# Mutating a nanobody against a DUF7736 domain-containing protein

Target, a DUF7736 domain-containing protein from Alphaproteobacteria: MDRLTTEQAAIIGAFTGIACGPFSDIHKLAEQRLGRPIWTHEFAIEGVIVQLREAVREDFLAICATPAPEGDGA

Starting nanobody, numbered sequentially: EVQLVESGGGLVQPGGSLRLSCAASGYTISSDATGWYRQAPGKGREFVAAIEKDGDTNYADSVKGRFTISRDNSKNTVYLQMNSLRAEDTAVYYCAAIDLGRFFASYWGQGTQVTVSS

The predicted pose of the binder on its target:
């Protein structure tokens, strides 16, 4: 089974709060998606966590497996 | 078990000073960020000050130049020195720490009351 990419792991961590990789990757993703520098102490703030979760929701859902026909290279 | 215990609150006159302490157990203060938040009656909780893992500090604009956050790693304690206190600083002050391990968690103390008499 292949490991998650760095980006996939960060998205999962940001959405779920369960780190599948280093926090530094999640932090970098959060700054990119919220469009500003983010102090690590802000991760204690519920409003910031809610904003981050919404910012990555579609990306997280896109990671989820979907049924595919056998032989599809997707 | 992580516990954060705030102390040092009280009643003080405008222009006065207080020093708050946040003693941690089950958590190493220097491992992640720790900060202070406050909640005035009838208002939402607001950020006051934080000290990051690397020692960098951040302050709300309303307290810059008056409040100083520091930590003593040997005592596992974070401090908030509050100078030039104003009536608007009246609030319950909470210490909060973040755990950025495998499961993100935030820990909060019970709060300590700061009252600046008008």
């Amino acid at each position: 089974m292949d490991r998650l990419t760095t980006e996939q792991a960060a998205i999962i961590g940001a959405f779920t709060g369960i780190a599948c990789g280093p926090f530094s990757d999640i932090h970098k993703l959060a700054e990119q998606r919220l469009g500003r520098p983010i102090w690590t102490h802000e991760f204690a703030i519920e409003g910031v966590i809610v904003q981050l979760r919404e910012a990555v929701r579609e990306d997280f859902l896109a990671i989820c497996a979907t049924p595919a026909p056998e032989g599809d290279g997707a | 078990e992580v516990q954060l215990v705030e102390s040092g609150g009280g009643l003080v006159q405008p222009g006065g000073s207080l020093r708050l302490s946040c003693a941690a157990s089950g958590y190493t203060i220097s491992s992640d960020a720790t900060g202070w938040y406050r909640q005035a009656p009838g208002k939402g909780r607001e950020f006051v000050a934080a000290i990051e893992k690397d020692g960098d500090t951040n302050y709300a604009d309303s307290v810059k130049g008056r409040f100083t956050i520091s930590r003593d790693n040997s005592k596992n304690t974070v401090y908030l020195q509050m100078n030039s206190l104003r009536a608007e600083d009246t609030a319950v002050y909470y210490c909060a720490a973040i755990d950025l391990g495998r499961f993100f968690a935030s820990y909060w103390g019970q709060g300590t009351q700061v009252t600046v008499s008008s």

Every structure and every verdict on binding below came from a computed prediction, not a measurement.

## Round 1: alanine 50 to leucine, glutamate 52 to lysine, leucine 100 to phenylalanine

These mutations were computed to be unfavorable, and the variant had no reliable placement on the target. In the starting binder's CDR2, Ala50 had touched target His41 and Glu52 had hydrogen-bonded to target Thr40 and His41, while Leu100 in CDR3 met target Phe23. Larger side chains or the charge reversal may have disturbed this fit. The starting design remained the current lead.

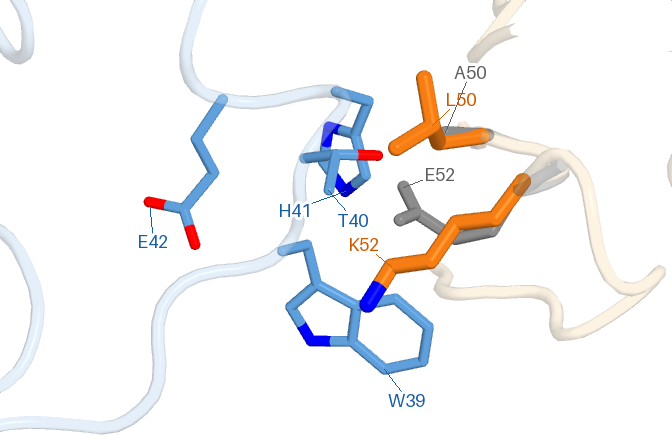
Glutamate 52 to lysine and alanine 50 to leucine on the earlier pose, with old side chains gray, new ones orange and target Trp39 through Glu42 blue. Dashes in these pictures mark polar contacts in a single prediction; the description keeps to bonds found in a majority of the models.

## Round 2: glutamate 52 to threonine, threonine 57 to glutamate

This CDR2 pair was predicted to be damaging and left the binding mode uncertain. Threonine may have been too short to replace the hydrogen bonds from binder Glu52 to target Thr40 and His41. Binder Thr57 had only grazed target Trp39.

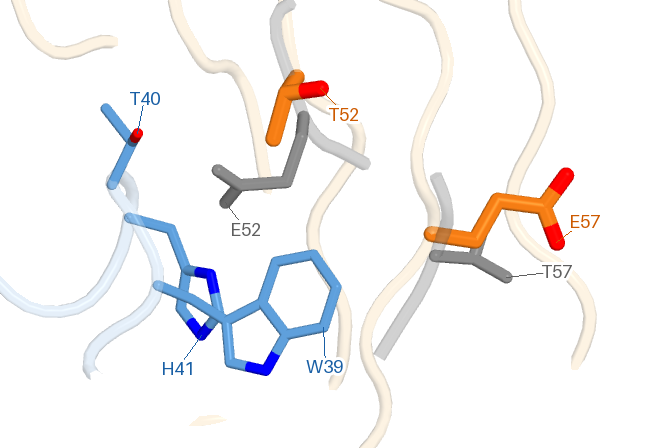
Glutamate 52 to threonine and threonine 57 to glutamate beside target Trp39, Thr40 and His41.

## Round 3: alanine 50 to isoleucine, glutamate 52 to aspartate, phenylalanine 104 to serine

The computed effect was unfavorable, with no dependable complex. Serine removed the CDR3 ring that had rested against target Gly17, Phe23 and Ile26. Near target His41, aspartate kept the binder's charge but shortened its reach, and isoleucine added bulk. Any of these could have contributed.

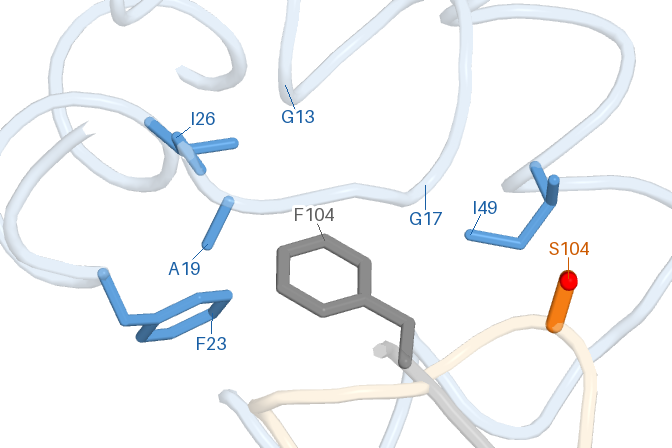
Phenylalanine 104 to serine on the earlier pose, near target Gly17, Phe23 and Ile26.

## Round 4: aspartate 56 to phenylalanine, asparagine 58 to glutamate, arginine 102 to lysine

This combination was predicted to be damaging, and no clear pose emerged. Binder Asp56 and Asn58 had lain against target Trp39, with Asn58 also hydrogen-bonding to target His41. Binder Arg102 had bonded to the backbone of target Ala19. The replacements may have matched these polar partners less well.

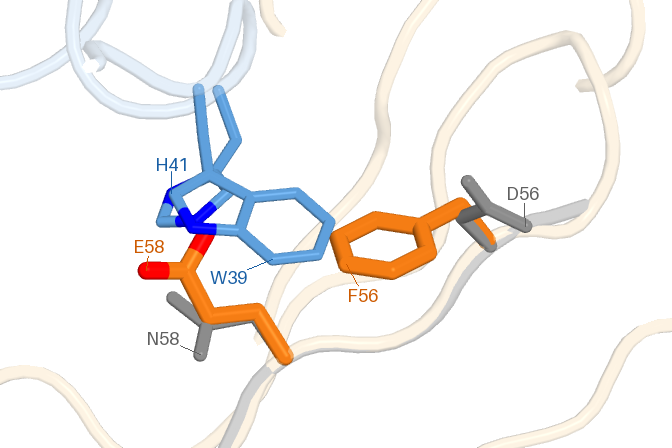
Asparagine 58 to glutamate and aspartate 56 to phenylalanine on the earlier pose, near target Trp39 and His41.

## Round 5: alanine 33 to asparagine, asparagine 58 to tryptophan, phenylalanine 104 to tyrosine

The variant was computed to be unfavorable and could not be placed convincingly. All three binder side chains grew, including Ala33 in CDR1, which had sat against target Thr40 and His41. Crowding was a possible cause, as was a hydroxyl beside the target's nonpolar Phe23 and Ile26.

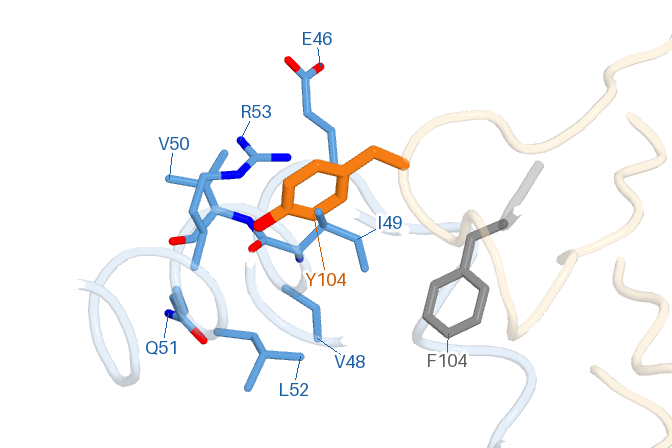
Phenylalanine 104 to tyrosine on the earlier pose, with target Glu46 and Val48 through Arg53.

## Round 6: isoleucine 98 to alanine, glycine 101 to glutamate, phenylalanine 103 to proline

These CDR3 mutations were predicted to be damaging, leaving the complex unresolved. Binder Ile98 had contacted target Ala44, and binder Phe103 target Ile18. Besides shrinking both side chains, the set removed a glycine and introduced a proline, which may have restricted the loop's shape.

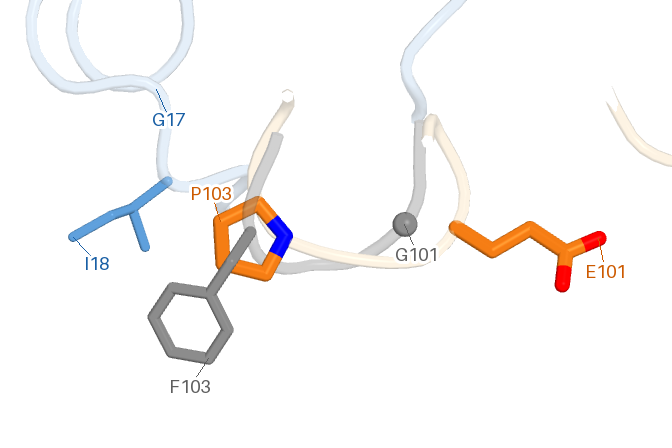
Phenylalanine 103 to proline and glycine 101 to glutamate on the earlier pose, near target Gly17 and Ile18.

## Round 7: alanine 50 to glutamine, arginine 102 to valine, serine 106 to tyrosine

The prediction was unfavorable, without a trustworthy pose. The binder's small Ala50 and Ser106 had touched target His41 and Ala44 respectively, where larger residues may not have fitted. Branched valine might also have disturbed the backbone pairing with target Ala19.

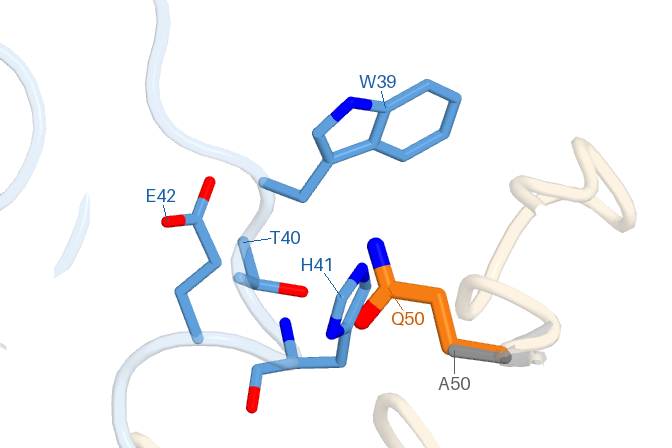
Alanine 50 to glutamine on the earlier pose, near target Trp39 through Glu42.

## Round 8: isoleucine 98 to valine, leucine 100 to phenylalanine, serine 106 to glutamate

This set was computed to be unfavorable and gave no settled complex. It shortened one binder contact with target Ala44, put a charge at another, and enlarged the residue facing target Phe23. A poorer nonpolar fit was plausible. The starting design was still the current lead.

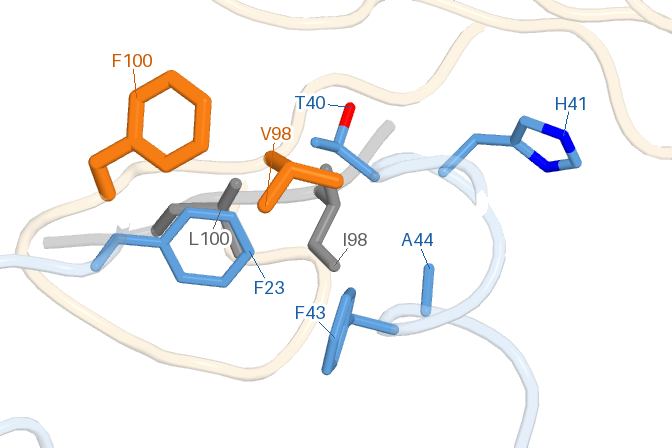
Isoleucine 98 to valine and leucine 100 to phenylalanine near target Phe23, Phe43 and Ala44.

## Round 9: alanine 33 to leucine, isoleucine 98 to leucine, serine 106 to threonine

These mutations were predicted to be advantageous, and the variant became the current lead. Binder Leu98 reached target Thr40 and Phe43 as well as Ala44, while Leu33 and Thr106 kept their predecessors' partners. The binder's framework residues Tyr37 and Trp108 also settled against target Ala44. Broader nonpolar contact apparently outweighed what binder Glu52 lost: its contact with target Trp39 and its hydrogen bonds to target Thr40.

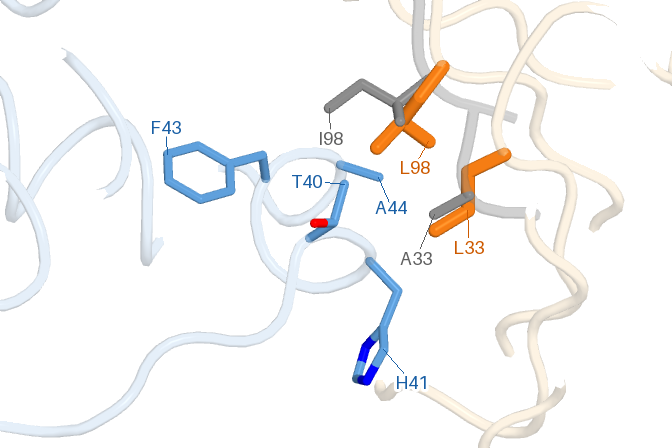
Isoleucine 98 to leucine and alanine 33 to leucine near target Thr40, His41, Phe43 and Ala44.

## Round 10: leucine 33 to glutamine, asparagine 58 to glutamate, glycine 101 to methionine

The computed result was unfavorable. Binder Leu33 had contacted target Thr40 and His41, Asn58 had met target Trp39, and Gly101 had brushed target Ala19. A charge beside the tryptophan may have been costly, but there was no reliable structure to show it.

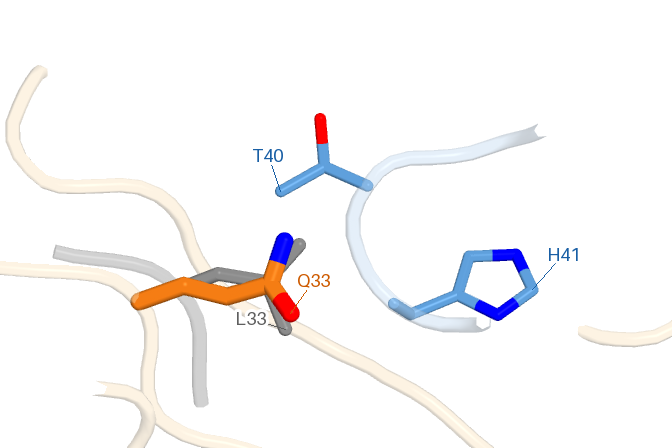
Leucine 33 to glutamine beside target Thr40 and His41.

## Round 11: glycine 101 to methionine, phenylalanine 104 to glycine

This pair was computed to be favorable and was carried forward. Binder Met101 lay against target Ala19 and formed a main-chain hydrogen bond with it. Binder Gly104 gave up the ring's contacts with target Gly17 and Phe23 but kept the backbone bond to Gly17. In the resulting lead, binder Phe103 covered that hydrophobic patch, which may explain why the neighboring ring was dispensable.

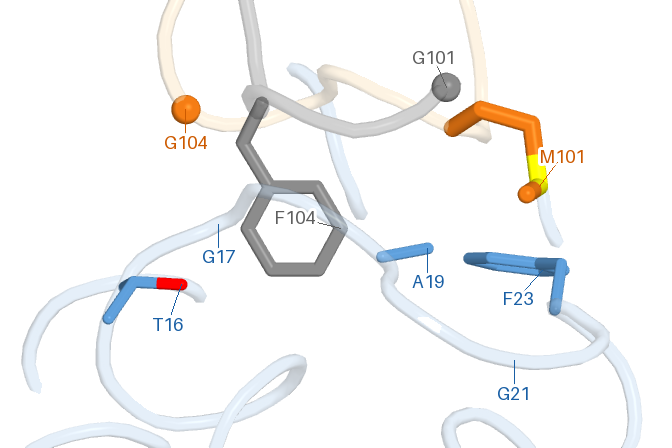
Phenylalanine 104 to glycine and glycine 101 to methionine near target Gly17, Ala19 and Phe23, with the old binder on the new pose.

## Round 12: leucine 33 to phenylalanine, leucine 100 to isoleucine, methionine 101 to glutamate

The predicted effect was severely damaging, with no credible pose. Glutamate put a charge where binder Met101 had covered target Ala19. The other mutations reshaped side chains fitted against target Phe23, Thr40 and His41, so both polarity and shape may have mattered.

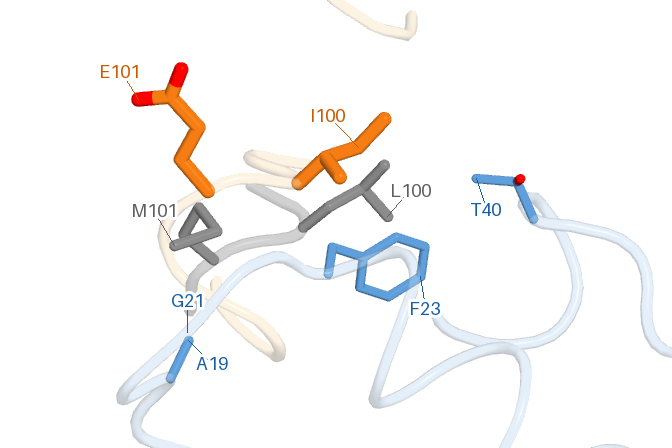
Methionine 101 to glutamate and leucine 100 to isoleucine near target Ala19, Phe23 and Thr40.

## Round 13: arginine 102 to asparagine, phenylalanine 103 to tyrosine, glycine 104 to asparagine

These mutations were computed to be unfavorable. Binder Tyr103 retained contact with target Gly17, Phe23, Ile26, Phe43 and Ile49, and added hydrogen bonds to the target backbone at Gly13 and Ala14. In the binder, Asn102 stayed peripheral and Asn104 leaned on target Gly17, but Leu98 lost target Ala44. The new bonds perhaps failed to repay the cost of burying polar groups.

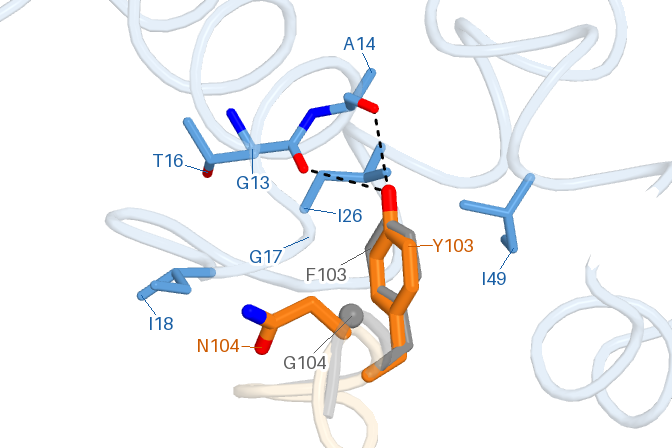
Phenylalanine 103 to tyrosine and glycine 104 to asparagine near target Gly13, Ala14 and Gly17.

## Round 14: leucine 33 to tyrosine, leucine 100 to tyrosine, methionine 101 to lysine

This variant was predicted to be damaging. Both tyrosines kept the leucines' partners, but binder Lys101 held target Ala19 only through its backbone, and binder Leu98 lost target Phe43 and Ala44. The larger rings may have propped the surfaces apart.

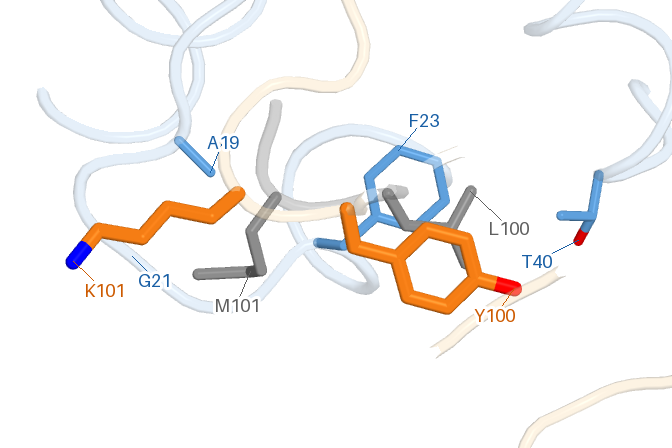
Methionine 101 to lysine and leucine 100 to tyrosine near target Ala19, Phe23 and Thr40.

## Round 15: leucine 33 to glutamine, glutamate 52 to lysine, threonine 57 to isoleucine

The combination was predicted to be advantageous and became the current lead. Binder Gln33 traded nonpolar contacts for a hydrogen bond to target Thr40, a role Glu52 had filled in the preceding lead. Lys52 only skimmed that threonine, and Ile57 made no lasting contact.

Elsewhere, binder Asn58 and Leu98 gained target His41 and binder Met101 gained target Phe23, while Thr106 lost target Ala44. Gln33 and Lys52 had each appeared in a rejected set, so rejecting a set did not rule out its members.

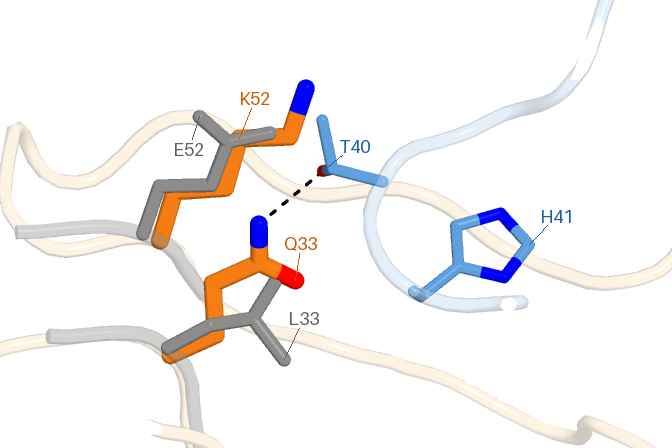
Leucine 33 to glutamine and glutamate 52 to lysine beside target Thr40 and His41.

## Round 16: alanine 50 to serine, asparagine 58 to phenylalanine, leucine 98 to valine

The outcome was computed to be strongly unfavorable, and the binder's placement became uncertain. All three positions had bordered target His41. Valine was probably too short to span target His41, Phe43 and Ala44 as leucine had, though its effect was not isolated.

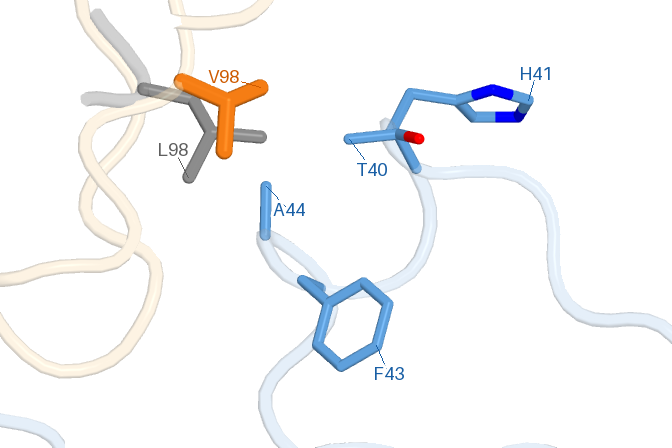
Leucine 98 to valine near target Thr40, His41, Phe43 and Ala44.

## Round 17: glutamine 33 to tyrosine, leucine 98 to proline, leucine 100 to arginine

These mutations were predicted to be highly damaging. Binder Pro98 made no stable contact, Arg100 scarcely reached target Phe23, and Tyr33 touched target Thr40 and His41 without glutamine's hydrogen bond. Binder Met101 also lost target Ala19, and Tyr37 lost target Ile45. New CDR2 contacts with target Trp39 and His41 apparently could not compensate for a loosened CDR3.

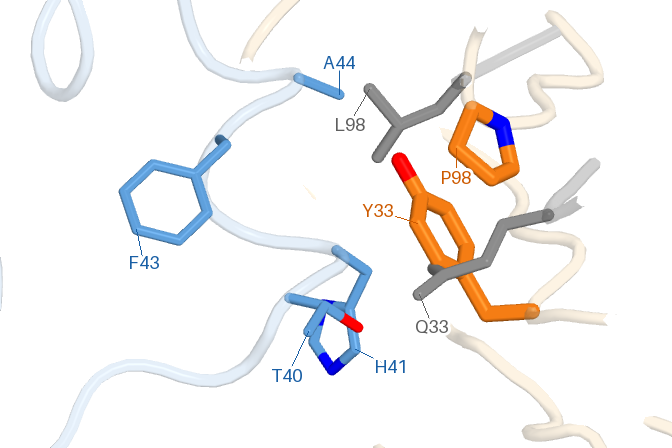
Glutamine 33 to tyrosine and leucine 98 to proline near target Thr40, His41, Phe43 and Ala44.

## Round 18: asparagine 58 to glutamine, leucine 100 to phenylalanine, phenylalanine 103 to tyrosine

The computed effect was markedly unfavorable, with no well-defined complex. The binder gained length beside target His41, bulk against target Phe23 and Thr40, and a hydroxyl in the hydrophobic patch. Phe100 and Tyr103 had appeared only in rejected variants, suggesting poor fits without proving them.

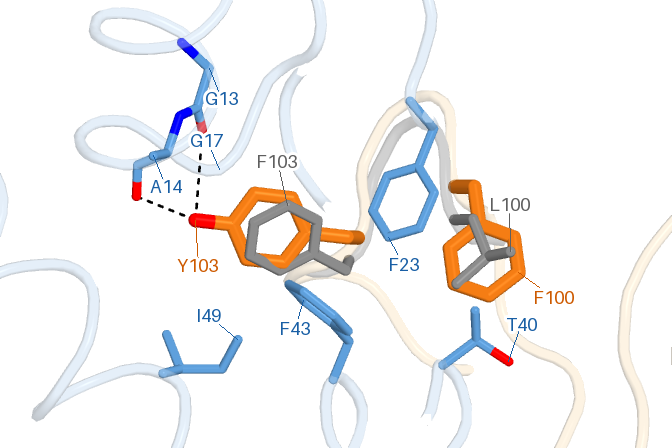
Phenylalanine 103 to tyrosine and leucine 100 to phenylalanine near target Gly17, Phe23, Phe43 and Ile49.

## Round 19: isoleucine 29 to leucine, serine 31 to arginine, alanine 105 to serine

This set was computed to be favorable and was kept. Binder positions 29 and 31 in CDR1 and 105 in CDR3 made no persistent target contact before or after, so the contacts did not explain the gain.

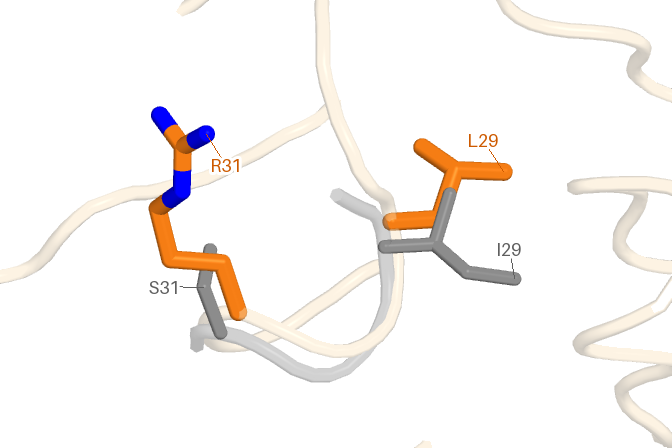
Isoleucine 29 to leucine and serine 31 to arginine, with no target residue close enough to draw.

## The resulting design

The best design combined the mutations of rounds 9, 11, 15 and 19. It had a confidently modelled interface and was predicted to be far more favorable than the start.

Final nanobody: EVQLVESGGGLVQPGGSLRLSCAASGYTLSRDQTGWYRQAPGKGREFVAAIKKDGDINYADSVKGRFTISRDNSKNTVYLQMNSLRAEDTAVYYCAALDLMRFGSTYWGQGTQVTVSS

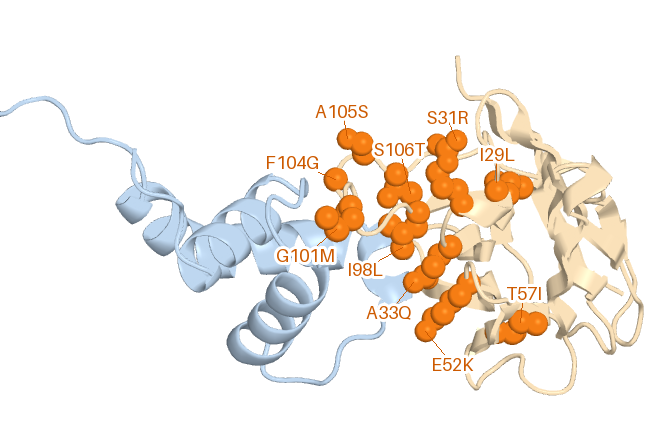
The final complex, with the target pale blue, the binder pale orange and mutated side chains as orange spheres.

## What the target wants from a binder

The predictions favored a hydrophobic CDR3 secured by backbone hydrogen bonds. Binder Leu98 covered target His41, Phe43 and Ala44, Leu100 met target Phe23 and Thr40, and Met101 lay against target Ala19 and Phe23. The ring of binder Phe103 occupied the patch formed by target Phe23, Ile26, Phe43 and Ile49. Main-chain bonds tied binder Met101 to target Ala19, and binder Phe103 and Gly104 to target Gly17.

Around this core, the favored binder offered a polar Gln33 to target Thr40 and Asn58 to target Trp39. Its framework aromatics Tyr37, Phe47 and Trp108 together covered target His41, Ala44 and Ile45.

The predictions disfavored sets that shortened binder Leu98 or made it proline, replaced Leu100, Ala50 or Asn58, charged position 101, or put a ring at 33 or a hydroxyl on Phe103. Because mutations always came in groups, these were patterns rather than proven single-residue effects.